Side-chain edits to a minibinder against a Tumebacillus polyketide cyclase

The target was a polyketide cyclase from Tumebacillus, possibly one domain of it: MARVTCEVVIAAPVEAVWNVMQNPSRRGEWDFRITGGRFTKEGYPMKGAAFVTTGRLMWPYSFEMEYLTVTPYRQTVVRLVKTHGVPVASGAGSWTYLRDGANTVVRTAFRFELKQPWRFLFDPWLMQPAMYLVTRRSLWKLKRLIESKKVPFA

The starting design was a 93-residue minibinder: GKKELIKQLKKDSKEYIKLLKEAAKYFAKGNKEKAKEAIKKARERVKKAKEYSEEFLEMLILKAKLNIPVYKFVIKMMKLDKADGIPPIDPNN

Modelled complex:
């Protein structure tokens, strides 16, 4: 099982960060791993809602996730429902938003397990740093998208 | 017995992974000769393992082949982050 935690500080209120991050149709604007996304159940973040994200780094893939917990402007917890194009057997993750004065600390923590034989073929000690790097790069692009919209600090 | 074989497989895997990391480092620096040497040593470590079946050895070689591109991807991502002005990784992770 691989586990990744990563965070970034964004110069914006929690509400601004949440509204971008928790809208699957906006994932392609900042997440270099994702080309698009949409809700597949309920249409907004609530327990039992679901969304799909699609990507194409080296080939087409998709992830469908379901919300287990939604605490508005504080935290979401999701589980992996199904995938296409990747050999992931299971996964779960969370996004946490911490108010820090005028800034927001966005933290993600997720875990996943690969199907065999991929679990044997890919070393966790290499997969975890690789996944950390791509997650960190995505978080920095989220930061830049939100901060570039010239929040009231200017 | 089984326990000794598992211990040897673990040791050979750790050394194999170390040599794979060296190969990726040298490849990123453009040193093809040292990268090739590190890969050769990694293959020799796998072949010295007692009681490995041919199928298991082929799986270990495939594992090496798949993890080199992952390591190269890590190096490339760090270079892209630097070019994009993203701060370097905190060594405490």
């Amino acid at each position: 099982m691989a586990r990744v935690t990563c965070e970034v500080v964004i110069a914006a209120p929690v509400e601004a960060v949440w509204n971008v991050m928790q809208n699957p149709s906006r994932r392609g604007e900042w997440d270099f791993r994702i080309t698009g996304g949409r809700f597949t159940k309920e249409g907004y973040p609530m327990k039992g809602a679901a969304f799909v994200t699609t990507g194409r780094l080296m080939w087409p893939y998709s992830f469908e996730m379901e919300y287990l917990t939604v605490t508005p402007y504080r935290q979401t917890v999701v589980r992996l429902v199904k995938t296409h194009g990747v050999p992931v057997a299971s996964g779960a993750g969370s996004w946490t938003y911490l108010r820090d004065g005028a800034n927001t600390v966005v933290r993600t923590a997720f875990r996943f397990e690969l199907k065999q034989p991929w679990r044997f073929l890919f070393d966790p000690w290499l997969m975890q740093p690789a996944m950390y790097l791509v997650t960190r790069r995505s978080l920095w692009k989220l930061k830049r998208l939100i901060e570039s919209k010239k929040v009231p600090f200017a | 017995g089984k326990k000794e074989l598992i211990k040897q497989l673990k040791k050979d895997s750790k050394e194999y992974i170390k040599l794979l990391k060296e190969a990726a480092k040298y490849f990123a620096k453009g040193n093809k000769e040292k990268a090739k040497e590190a890969i050769k040593k990694a293959r020799e470590r796998v072949k010295k393992a007692k009681e490995y079946s041919e199928e298991f050895l082929e799986m270990l070689i495939l594992k090496a082949k798949l993890n080199i591109p992952v390591y190269k991807f890590v190096i490339k991502m760090m270079k892209l982050d630097k070019a994009d002005g993203i701060p370097p990784i905190d060594p405490n992770n």

The site was largely helical, running from a hydrophobic stretch of the target (Phe120, Leu121, Phe122, Trp125, Leu126) around Asp123, past Leu133 and Val134, to a basic patch where Arg136, Arg137 and Arg144 flanked Trp140. The starting binder met it mainly through helix 3 and the following loop. Every structure here was predicted, and every binding outcome was computed from those structures rather than measured. Each design was made from, and compared with, the best so far, called the incumbent.

K21E, in helix 1, left predicted binding about the same. The binder's Lys21 had rested against the target's Trp125, whereas glutamate found no lasting partner, suggesting that this contact contributed little. The starting design remained the incumbent.

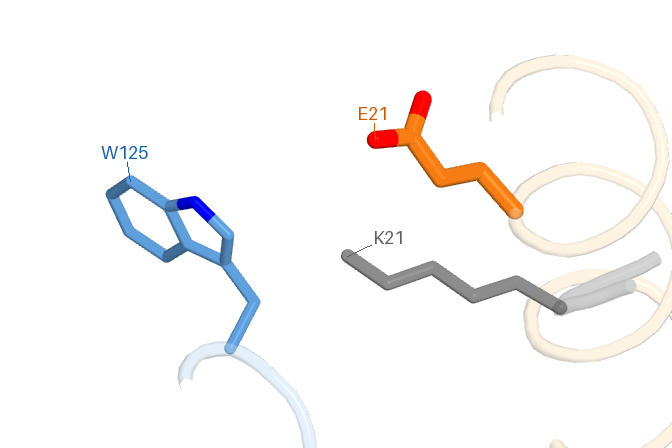
K21E beside the target's Trp125, with the old side chain in gray, the new one in orange and the target in blue. The close-ups each come from a single predicted structure, whose polar contacts are dashed; a bond that most other predictions lack is treated as absent in the text.

The design combining G30K in helix 2 with Y71F and M77L in helix 3 was predicted to bind far better. The binder's Tyr71 had only grazed the target's Leu126, while Phe71, lacking the hydroxyl, lay against both Trp125 and Leu126. Leu77 kept methionine's contacts with the target's Phe32 and Leu133 and added Val134 and Arg137. Position 30 made no stable contact in either form. Elsewhere, the binder's Tyr16, Leu20 and Phe27 engaged the target's Asp123, Trp125 and Pro129, respectively, although Asp81 lost its salt bridge to the target's Arg136. A closer hydrophobic fit probably helped, but no single edit could be credited. All three were carried forward.

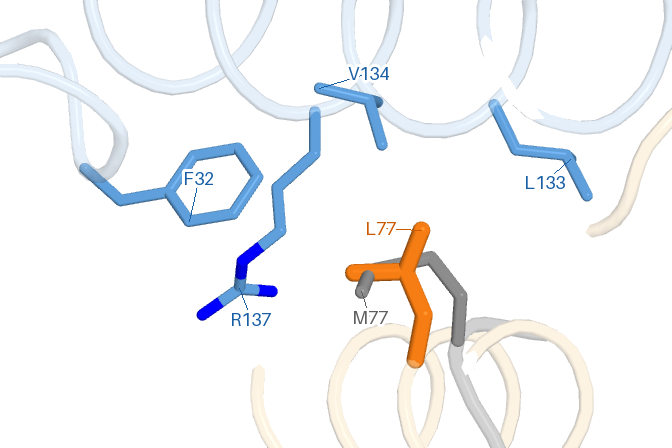
M77L among the target's Phe32, Leu133, Val134 and Arg137.

M78Q, in helix 3, gave a much poorer predicted binder. Met78 had lain against the target's Leu133, and glutamine, similar in length but polar, did not hold that contact. The binder's Tyr16, Phe27 and Lys34 also lost their partners, so the methionine may have helped seat the wider interface.

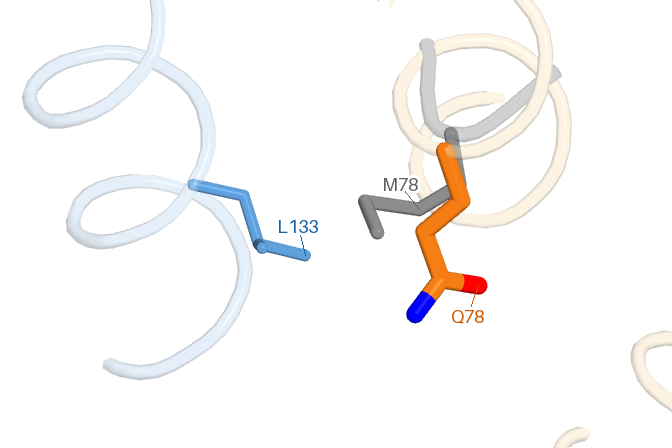
M78Q next to the target's Leu133.

With A38I in helix 2, L80Y in helix 3 and I86W in the terminal loop, the design came out far behind in the prediction. In the incumbent, Ala38 touched the target's Trp125, Leu80 brushed Arg137, and Ile86 sat against Arg137 and Trp140. The variant could not be placed reliably on the target. Each edit added bulk, making crowding plausible, but its source could not be identified.

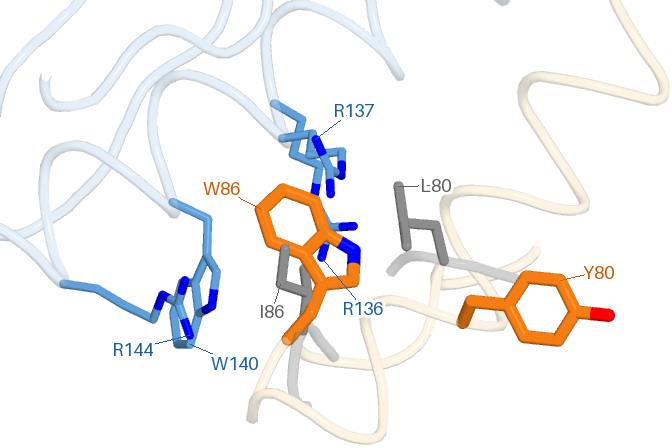
I86W and L80Y with the target's Arg136, Arg137, Trp140 and Arg144.

N31Y in helix 2, together with M78Y and the loop edit P87L, was predicted to bind worse. Tyr31 kept the contact with the target's Pro129 and added a hydrogen bond to Gln128. However, Tyr78 lost the target's Leu133, and Leu87 gave up both proline's contact with Trp140 and its backbone hydrogen bond to Arg136. The binder's Gly85 and Ile89 also lost contacts. These losses apparently outweighed the gains.

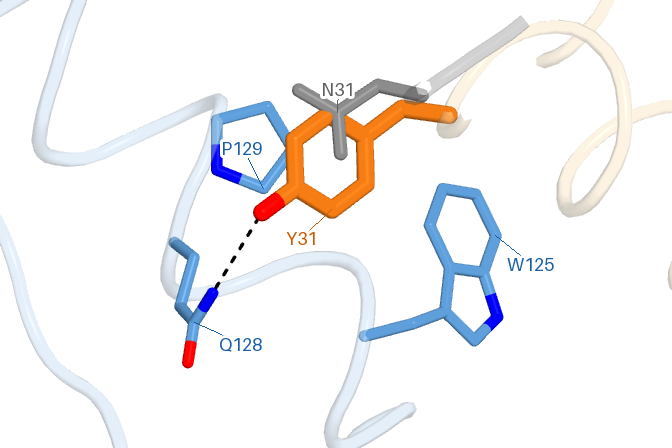
N31Y with the target's Trp125, Gln128 and Pro129.

L20I, in helix 1, put the design far behind in the prediction. Leu20 had touched the target's Trp125, and its isomer made no consistent contact, although the binder's Asp81 regained its salt bridge to the target's Arg136. Isoleucine branches next to the backbone and may have fitted this helix poorly, but the contacts alone did not explain so large a change.

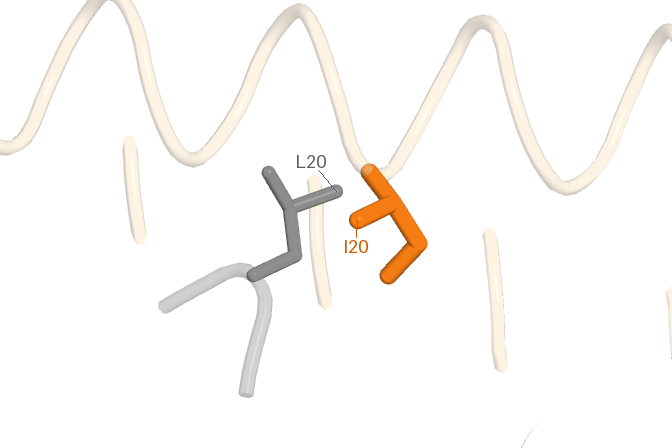
L20I, with the old binder superimposed on the new pose.

L20W, at the same position, was predicted to bind much worse. The tryptophan left the target's Trp125 and only skimmed Asp123, while the binder's Tyr16, Phe27 and Lys34 lost their hold on the target's Asp123, Pro129 and Trp125. The large ring probably displaced this part of the binder.

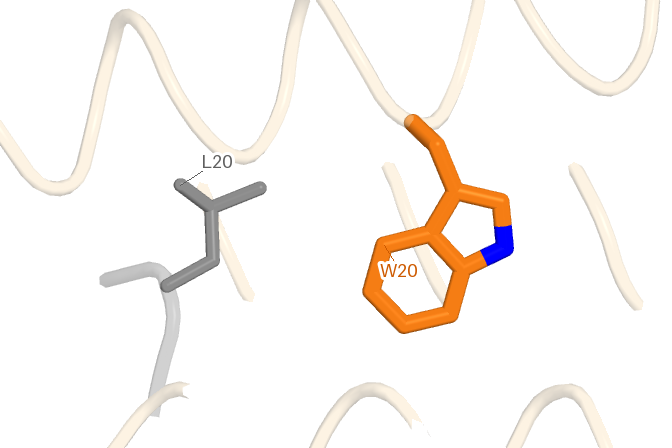
L20W, with the old binder overlaid on the new pose.

Combining L66A and D84N in helix 3 with I86G produced a far poorer predicted binder. Ala66 scarcely reached the target's Leu121 and Phe122, which leucine had covered. Neutral Asn84 lost aspartate's salt bridges to the target's Arg137 and Lys141 and its backbone hydrogen bond to Arg144. Gly86, with no side chain, kept only a faint contact with the target's Trp140. Both ends of the interface were thinned at once, so the effects could not be separated.

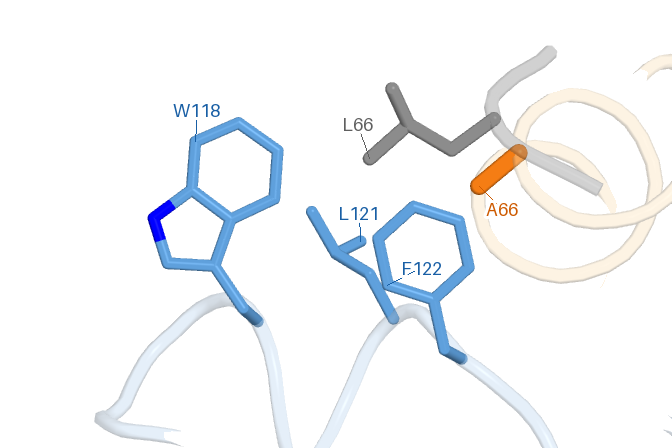
L66A with the target's Trp118, Leu121 and Phe122.

The design carrying F27W, in the loop after helix 1, with A38G and the helix 3 edit K63L was predicted to bind far worse. Trp27 still met the target's Pro129, but Gly38 nearly lost Trp125. Leu63 retained the target's Leu121 while forfeiting lysine's salt bridge to Asp123 and hydrogen bond to the Phe120 backbone. Losing these polar links may have mattered, as may placing a flexible glycine in a helix.

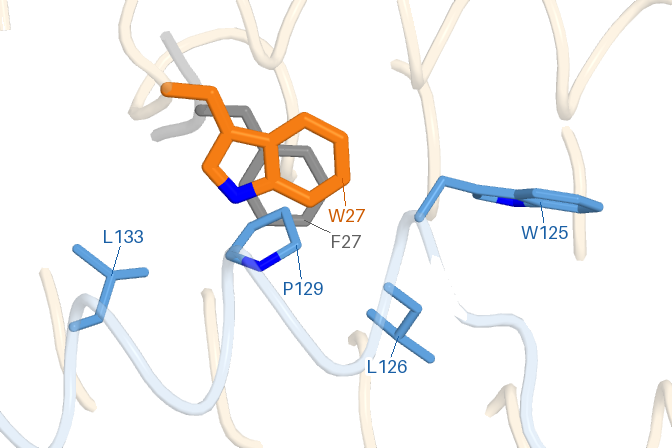
F27W with the target's Trp125, Leu126, Pro129 and Leu133.

A35T in helix 2, with F71M and L77D, fell far behind in the prediction. The binder's Ala35 and Phe71 had both bordered the target's Trp125, and Leu77 had nestled against its Phe32, Leu133 and Val134. No dependable arrangement of the new complex emerged. Burying a charged aspartate among those hydrophobic residues would probably be costly even with the target's Arg137 nearby, but that edit was not tested alone.

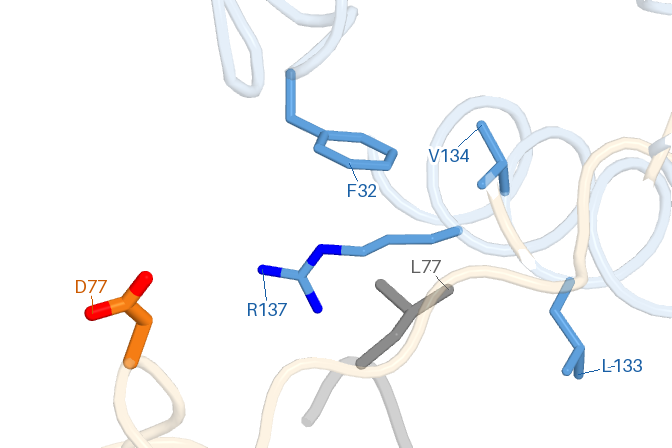
L77D, with the variant laid onto the earlier design's pose, beside the target's Phe32, Leu133, Val134 and Arg137.

F27M, L66W and D84K together made a much poorer predicted binder. Its position on the target was too uncertain for new contacts to be read. Methionine removed the ring that had met the target's Pro129, tryptophan may have overfilled leucine's place at Leu121 and Phe122, and lysine put a positive charge where aspartate had paired with Arg137 and Lys141. Any of these could have contributed.

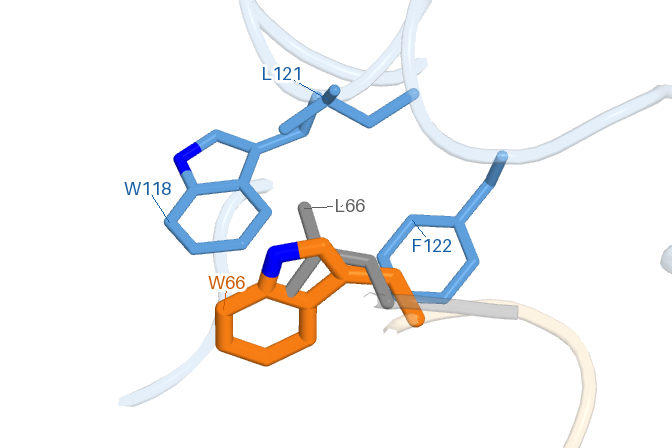
L66W with the target's Trp118, Leu121 and Phe122.

I86L alone was predicted to bind far worse. Leucine stayed on the target's Trp140 but exchanged Arg137 for Arg136. The binder's Asp84 gained contact with Trp140 and lost its backbone hydrogen bond to the target's Arg144, and the more distant Ala38 and Phe73 of the binder also lost contacts. Since size and hydrophobicity were conserved, isoleucine's shape seemed important to how the loop sat.

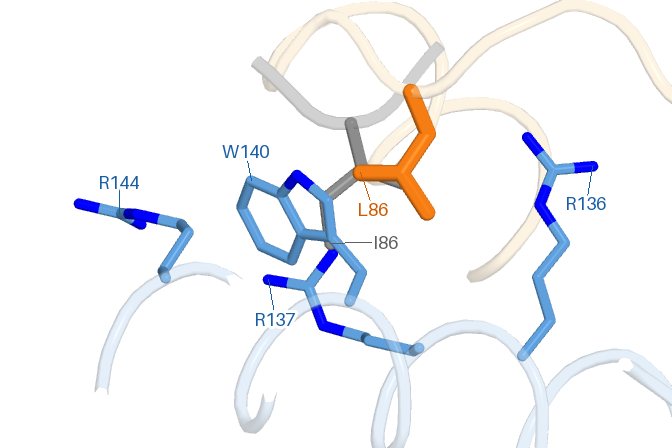
I86L with the target's Arg136, Arg137, Trp140 and Arg144.

K34F, in helix 2, came out about level in the prediction. Both side chains leaned on the target's Trp125, suggesting that lysine's aliphatic stem served as well as a ring. The edit was not kept.

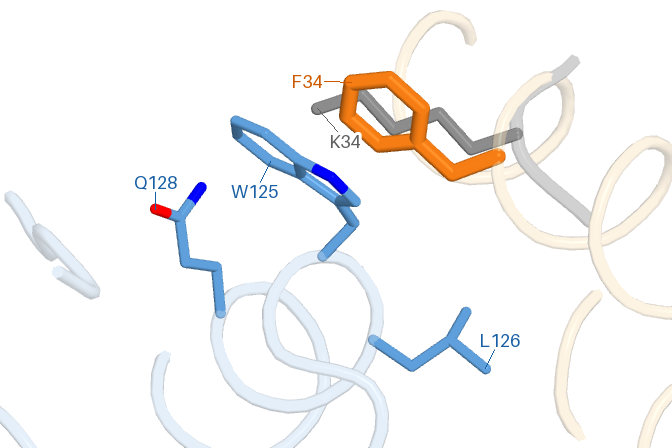
K34F with the target's Trp125, Leu126 and Gln128.

L20A gave a better predicted binder. Alanine hardly reached the target's Trp125, and the binder's Phe73 lost the target's Met58, but the binder's Phe27 gained contacts with Leu126 and Leu133. A small, helix-favoring residue may have let Phe27 settle onto the target in a way that leucine, isoleucine and tryptophan did not. This design became the incumbent.

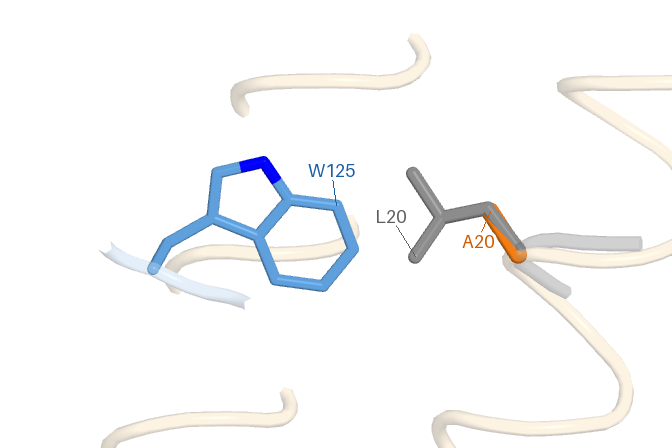
L20A beside the target's Trp125.

N31T, K63M and L77F in combination were predicted to bind worse. Thr31 kept the target's Pro129 and added Trp125. Met63 held the target's Leu121 but could not reproduce lysine's polar links to Phe120 and Asp123, and Phe77 kept Phe32 and Arg137 while losing Leu133 and Val134. The binder's Phe27 also drew away from the target's Trp125 and Leu133. The missing charge and the bulkier ring were both plausible causes.

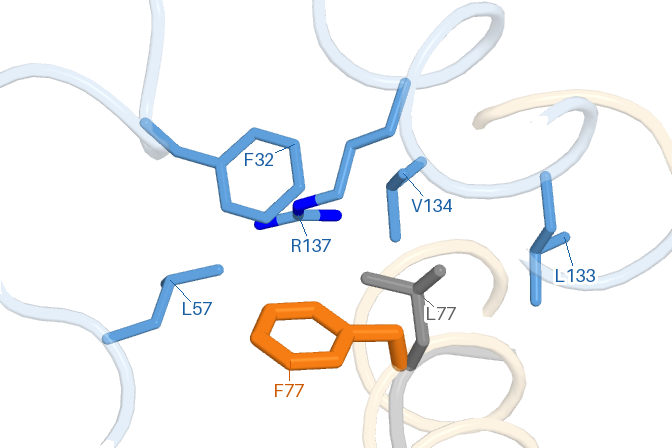
L77F with the target's Phe32, Leu57, Leu133, Val134 and Arg137.

The design with L62Y and N67K in helix 3 and P87Y in the loop came out far behind in the prediction. The binder's Leu62 had touched the target's Leu121, Asn67 had hydrogen-bonded to the backbone of Leu121 and Asp123, and Pro87 had rested on Trp140. No trustworthy placement was found for the variant, so the cause remained open, though losing asparagine's amide or proline's rigidity could have contributed.

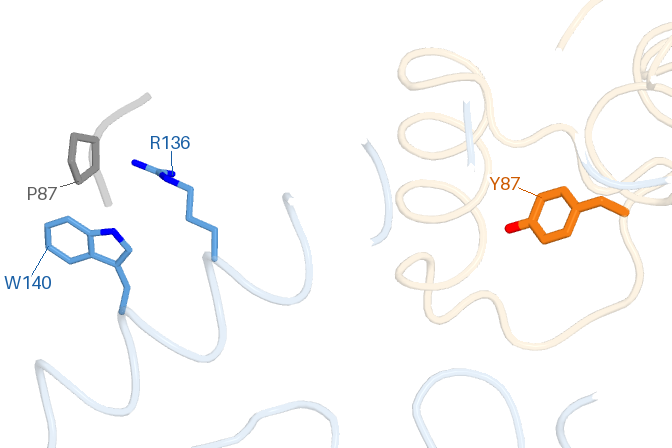
P87Y, with the variant laid onto the earlier design's pose, beside the target's Arg136 and Trp140.

The best design overall carried L20A, G30K, Y71F and M77L. Its interface was modelled with confidence, and it was predicted to bind far better than the start.

Its sequence was: GKKELIKQLKKDSKEYIKLAKEAAKYFAKKNKEKAKEAIKKARERVKKAKEYSEEFLEMLILKAKLNIPVFKFVIKLMKLDKADGIPPIDPNN

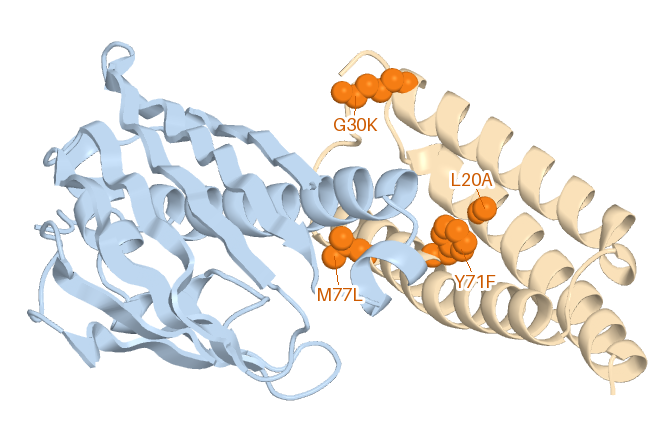
The final complex, with the target in pale blue, the binder in pale orange and the side chains that differ from the start as orange spheres.

Taken together, the predictions favored a hydrophobic face on binder helix 3, with Leu66 on the target's Leu121 and Phe122, Phe71 on its Trp125 and Leu126, and Leu77 and Met78 around its Leu133. Beside that face they favored a small alanine at binder position 20, with Phe27 lying across the target, while position 21 tolerated lysine or glutamate and position 34 lysine or phenylalanine. The preferred polar anchors were Lys63 and Asn67, facing the target's Asp123 and nearby backbone, and Asp81 and Asp84, facing its basic patch, followed by Ile86 and Pro87 against its Trp140. Single edits argued against glutamine at binder position 78, leucine at 86, and isoleucine or tryptophan at 20. Combined edits argued, less specifically, against removing the polar anchors, putting charge into the hydrophobic face, or greatly changing the size of its side chains.